User: A loop lysine, touched by several binder side chains, marks this site on a bacterial flavodoxin domain-containing protein.

The target is: MKKIVVYSSLTGNTKKVAKAIAGELGCKAVCYSDEAAKNLDDFDFIAVGYYIYKGTIDTNFKRFIQENIKGKNVGLFITLGARADSEHAAKALKDGKKLLEDGQNSVIREFISQGAISQKFIDEIRVVALKTSNKKHYKITSSREARWKEAALHPDTNDIINAKTAFRGIL

The starting minibinder is: GEFAEAVWRFFDTPDAQQEMRDLYRGAERGDAGRRALRERFRAAYIDVEDEEALSDLFELFLRQARREVAAEDRRRR

This is the structural model for those sequences.
Amino acid sequence: MKKIVVYSSLTGNTKKVAKAIAGELGCKAVCYSDEAAKNLDDFDFIAVGYYIYKGTIDTNFKRFIQENIKGKNVGLFITLGARADSEHAAKALKDGKKLLEDGQNSVIREFISQGAISQKFIDEIRVVALKTSNKKHYKITSSREARWKEAALHPDTNDIINAKTAFRGIL
Amino acid sequence: GEFAEAVWRFFDTPDAQQEMRDLYRGAERGDAGRRALRERFRAAYIDVEDEEALSDLFELFLRQARREVAAEDRRRR
């Protein structure tokens, strides 16, 4: 069985998980823009991974999936700033499975992990907060800053172990 | 303005803005579309836990989205 891990990563969170999964599968992990990802016809199993930014998959990677990953056995892995057990995480997995199934793929493995929230996101939400700070609309709190610090610890060792476990047993 | 535009500009790519314009058109058609738009908005603004704050930001977003859709309609031919 020929296997590959194909991913899109913004800040390295997804790449870290992708490399762990590739190690478990005994195959390569490649970024979707890499030449090695241009023709996936020879692979029997494709692990597909991406990050959620502002509630959605990157449009370019979505297009890549729609155009290049059809009729395959696939595994899905996602990183996002929210906790892995959150409603945000559940929605991300549901949306990702639908995206892949729309291409006639069979999603036989799935995994999701929290990852560090990008400084770009943090800077942008601070701008929104500053523009509304003299009203009750939105304020940055110490609790929110603590969540940003906690997310920065992820993907952690347990996340990596869980990612490998989720992809174990692909022949 | 300036508040509404800032809330809209959080969706900072042409593709994201197109998605939000499309969802806004769905929201104009009924409650199901409105719920879909609000949930998409919530997914982007994941740090806003206070429902009152989220609703206030969403109201600002809707005002700007209306302007953006109107502007798009003027450009379409």

How do they meet?

Expert: Binder F10, D12, R40 and A44 surround that lysine, target K54, while the binder loop from Y45 to E49 reaches target H88, R144, R147 and W148. However plausible, all structures and binding effects here are computed, not measured. Each mutant is built on and compared with the baseline, the best design so far.

User: Is weaker binding predicted with D12I?

Expert: Yes, far weaker binding is predicted. Binder loop residue D12 forms salt bridges with target K54 and K120, despite nearby E124. Isoleucine cannot pair with either lysine, a likely cause, though the mutant cannot be placed reliably.

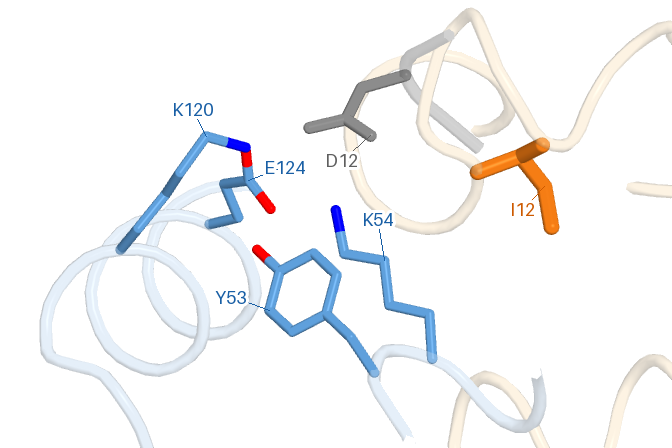
D12I laid onto the baseline pose, with the old side chain gray, the new orange, and target Y53, K54, K120 and E124 blue. Throughout, dashed lines are the polar contacts of just the one model drawn; only those that persist from model to model count as bonds in the text.

User: Which direction does binding move with R40K?

Expert: Downward, in the prediction. From helix 3, binder R40 hydrogen-bonds to the backbone of target K54 and rests against G55 and T56. The mutant's pose is uncertain, but lysine keeps the charge, so arginine's reach or shape probably matters.

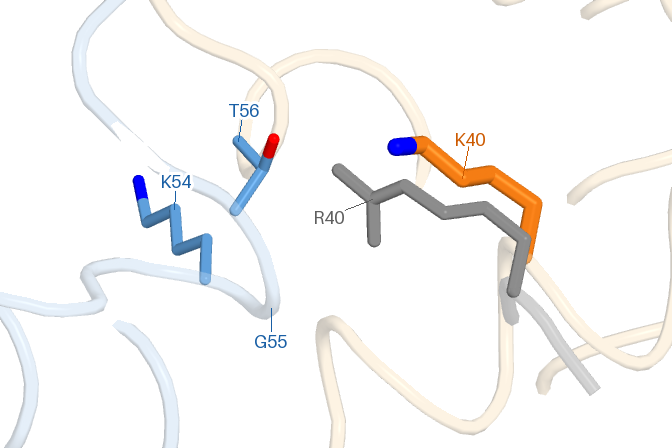
R40K beside target K54, G55 and T56.

User: Is F10Y+D47A likely to reinforce the interaction?

Expert: No, the prediction leaves it about as is. In helix 1, tyrosine keeps phenylalanine's contacts except target V128. Alanine in the loop still touches target W148 but loses the hydrogen bonds to R144, R147 and W148. New contacts elsewhere, including binder D12 bonding to target Y53, may compensate.

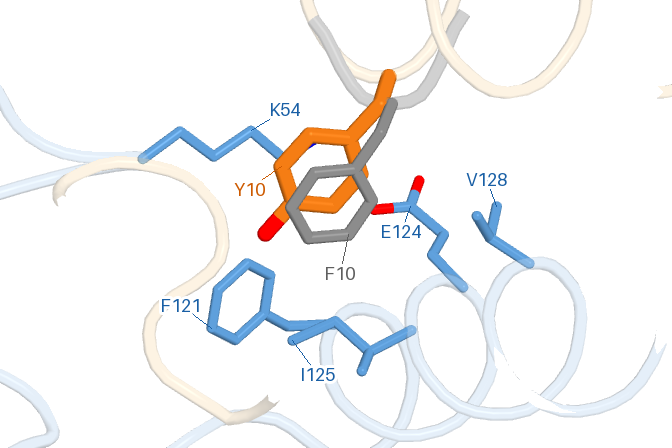
F10Y among target K54, F121, I125 and V128.

User: Should F3E be expected to bind less well?

Expert: No, far better binding is expected, and it becomes the baseline. In helix 1, phenylalanine lies against target K131 and K135; glutamate touches T132 instead, while binder E2 meets target K131. An acid plausibly suits this lysine-rich edge better than an aromatic ring.

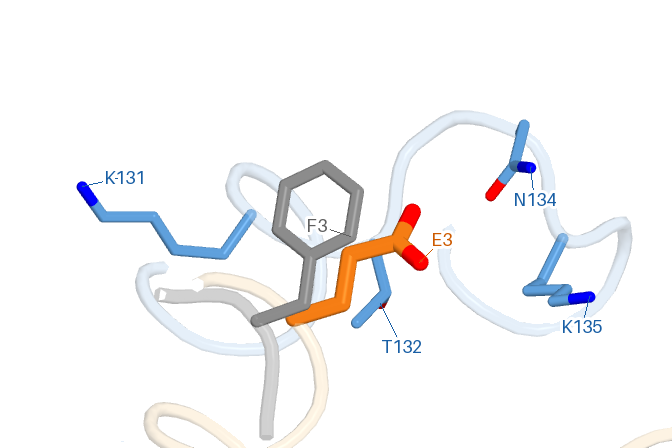
F3E near target K131, T132 and K135.

User: Where does I46K take binding?

Expert: Sharply downward, as modelled. Binder I46 nestles against target G81, H88 and F121, whereas lysine retains only H88. Positive charge may be unwelcome in this partly hydrophobic spot on a target surface rich in basic residues.

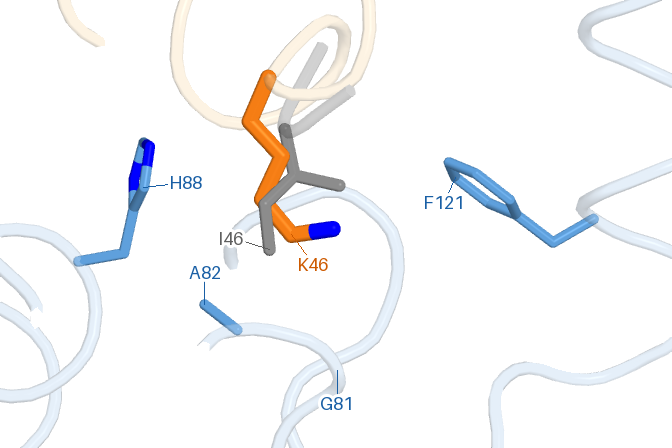
I46K with target G81, A82, H88 and F121.

User: Is A6V likely to strengthen the interaction?

Expert: No, it is predicted to stay about the same. Alanine in helix 1 touches target K131, and valine adds V128 without evident benefit.

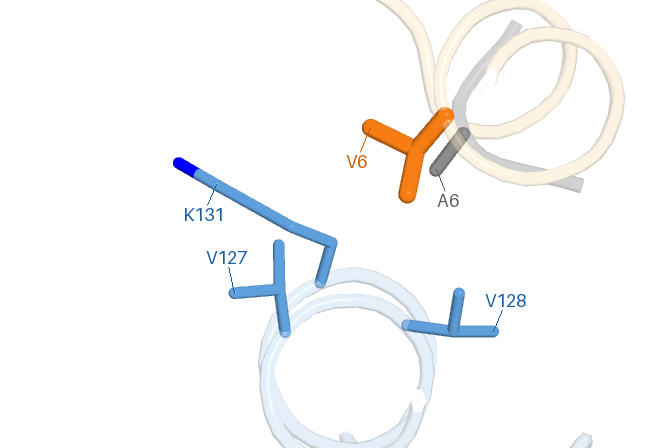
A6V beside target V127, V128 and K131.

User: Would one anticipate a loss with E3L+A53L?

Expert: Yes, a large loss is expected. Binder E3 touches target T132, and binder A53 in helix 4 touches target H137. The mutant has no dependable pose. Removing the acid or crowding position 53 could be responsible, but the pair leaves that unresolved.

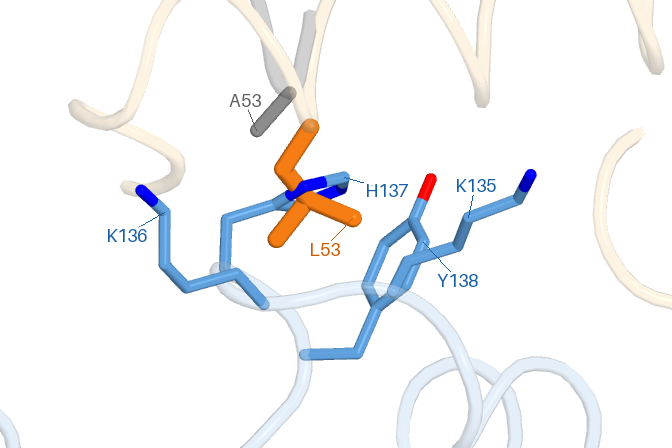
A53L laid onto the baseline pose, near target K135, H137 and Y138.

User: Which way does binding go with R40D+D47T?

Expert: Steeply down, by prediction, with no trustworthy pose. Aspartate shortens and reverses the charge of the side chain that reaches target K54's backbone. Threonine removes the charge of binder D47, which in this baseline pairs with target R147 and hydrogen-bonds to W148. Either substitution could contribute.

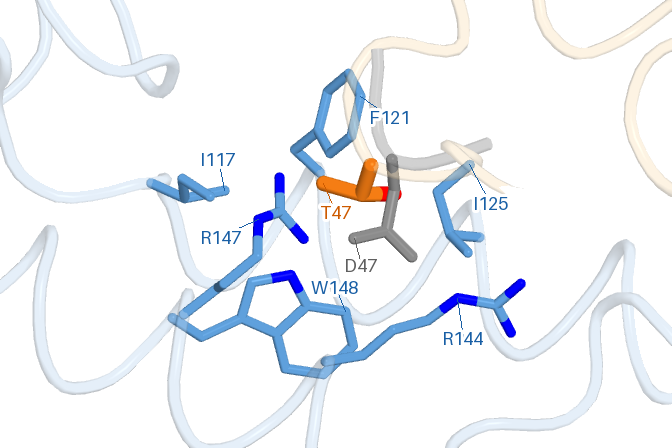
D47T among target F121, R144, R147 and W148.

User: Is the interaction likely to be reinforced by A43E+I46E?

Expert: No, little change is predicted. In helix 3, E43 trades alanine's backbone hydrogen bond with target G55 for a salt bridge to K91. Binder E46 loses target G81 and H88, keeps F121, and gains a backbone hydrogen bond to R147. These exchanges may balance.

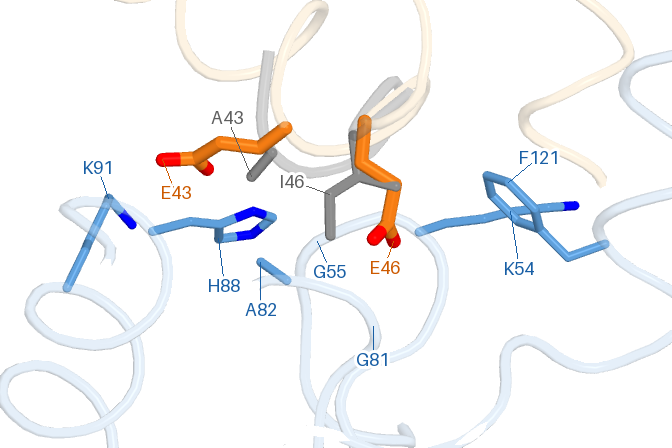
A43E+I46E with target G55, H88, K91 and F121.

User: Would D56N be expected to weaken binding?

Expert: No, comparable binding is expected. Binder D56, in helix 4, has no consistent partner. Asparagine touches target H137, while binder D47 loses its backbone hydrogen bond to target R147.

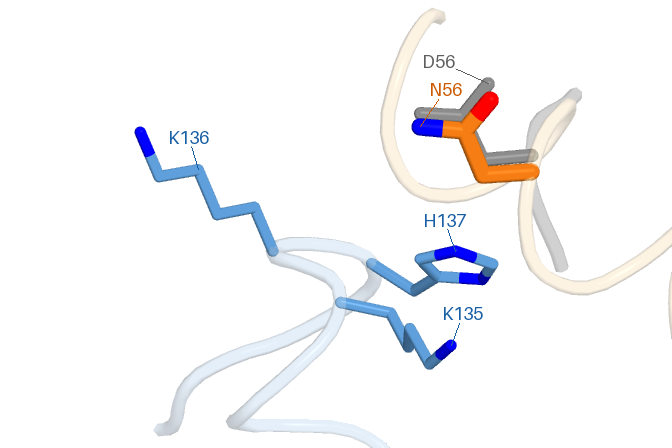
D56N near target K135, K136 and H137.

User: How does binding move with A43E alone?

Expert: Downward, as computed. The backbone bond to target G55 again disappears, and glutamate hydrogen-bonds to H88 and touches K91 without a salt bridge. Binder D47 also loses its backbone bond to target R147. The comparison suggests that I46E offsets a cost of A43E in the paired mutant.

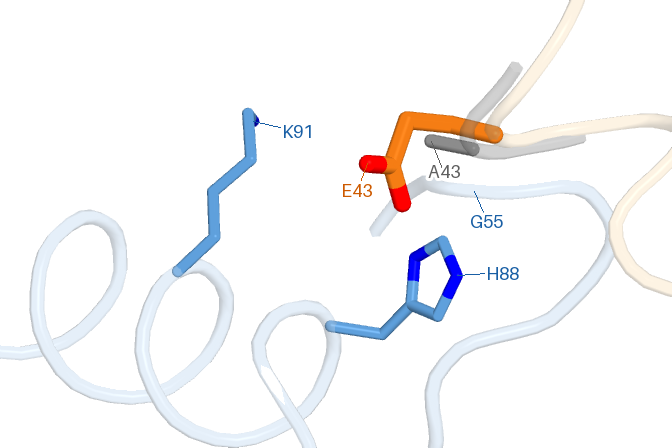
A43E beside target G55, H88 and K91.

User: Is D56E likely to tighten the interaction?

Expert: No, it is expected to hold steady. The longer acid reaches a hydrogen bond with target N134 that aspartate lacks, perhaps offset by binder D47 losing its backbone bond to target R147.

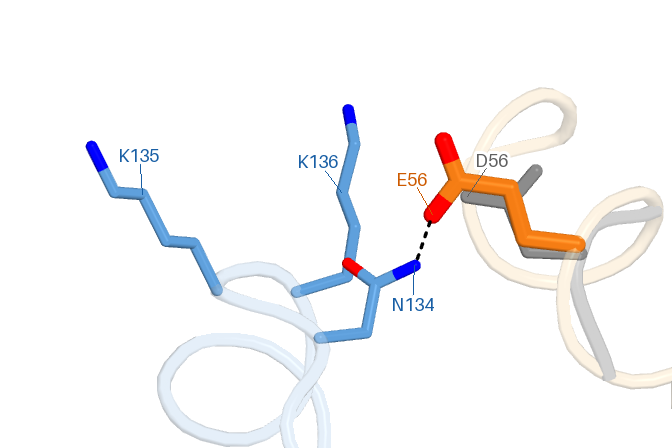
D56E near target N134, K135 and K136.

User: On the baseline carrying F3E, is R40K expected to bind less well?

Expert: Yes, weaker binding is predicted here too. Lysine loses arginine's hydrogen bond to the target K54 backbone and only grazes G55 and T56. Arginine's longer side chain and flat guanidinium group apparently fit this loop better.

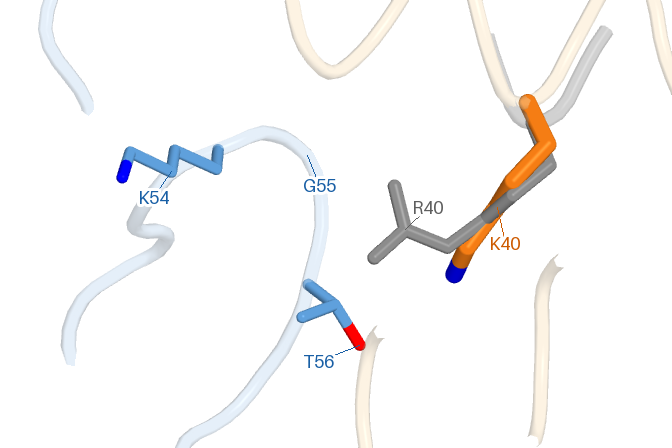
R40K with target K54, G55 and T56.

User: Which direction does binding take with V48L+D56S?

Expert: Upward, in the prediction, and both substitutions join the baseline. Neither old residue holds a steady contact. Now binder loop residue L48 meets target Y138, and binder S56 meets target H137. The binder backbone also gains hydrogen bonds to target H88 and R144. Leucine's longer hydrophobic reach may help, but neither substitution is tested alone.

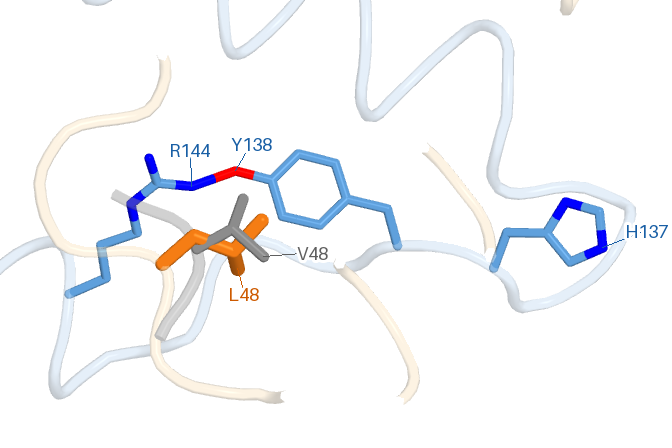
V48L beside target H137, Y138 and R144.

User: Is I46W likely to reinforce the interaction?

Expert: Yes, it is predicted to be reinforced, and I46W is carried forward. Tryptophan keeps isoleucine's contacts with target G81, A82, I117 and F121 and its backbone bond to H88, and now also lies against H88. The broad ring probably fills this pocket more fully, although neighboring contacts shift too.

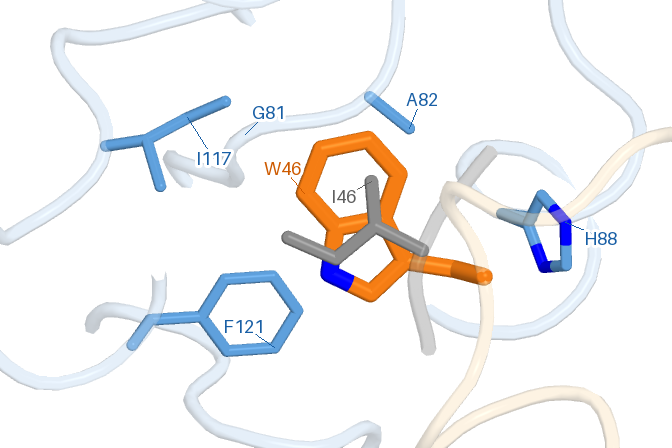
I46W among target G81, A82, H88, I117 and F121.

User: Would one expect A6I to bind less well?

Expert: No, similar binding is expected, so the baseline keeps alanine. Like valine, isoleucine adds target V128 to the K131 contact. However, binder F10 loses target V128 and binder E2 loses its salt bridge to target K131, so the bulk may simply redistribute contacts.

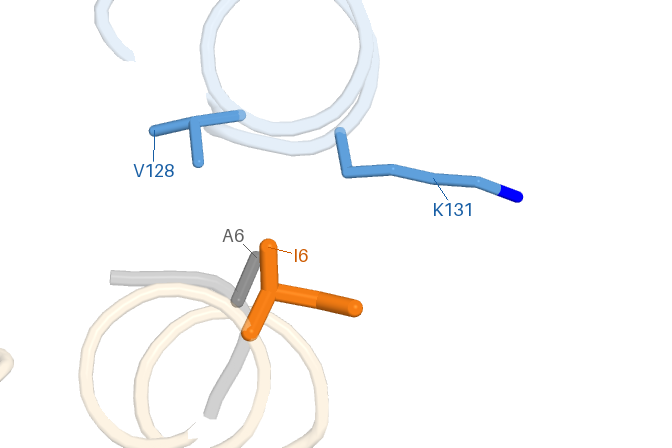
A6I beside target V128 and K131.

User: Which design ranks best overall?

Expert: The one carrying F3E+I46W+V48L+D56S. It has a confidently modelled interface and is predicted to bind far better than the start.

Its sequence is: GEEAEAVWRFFDTPDAQQEMRDLYRGAERGDAGRRALRERFRAAYWDLEDEEALSSLFELFLRQARREVAAEDRRRR

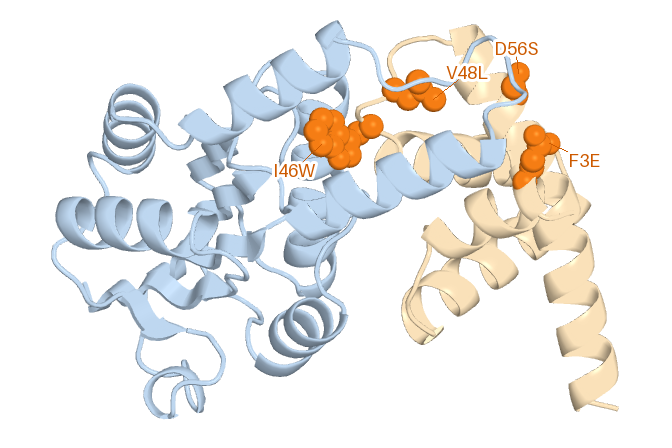
The whole final complex, with the target pale blue, the binder pale orange, and side chains that differ from the start as orange spheres.

User: What does this target want from a binder?

Expert: The predictions favor acidic side chains facing its lysines, around well-fitted hydrophobic contacts. On the binder, that means aspartate at 12 for target K54 and K120, glutamate at 3 near the target K131 edge, and arginine at 40 for the target K54 backbone. Tryptophan is favored at 46, against target H88 and F121, with a small alanine at 43. An aromatic ring at 10 covers target F121 and I125, while leucine at 48 and serine at 56 are favored as a pair.

Binder positions 6 and 56 tolerate the alternatives tried. Binder D47 looks well connected, yet alanine there is tolerated alongside F10Y, so contacts alone do not establish importance.

The predictions argue against isoleucine at 12, lysine at 40 or 46, phenylalanine at 3, and A43E alone, as well as the combinations E3L+A53L and R40D+D47T.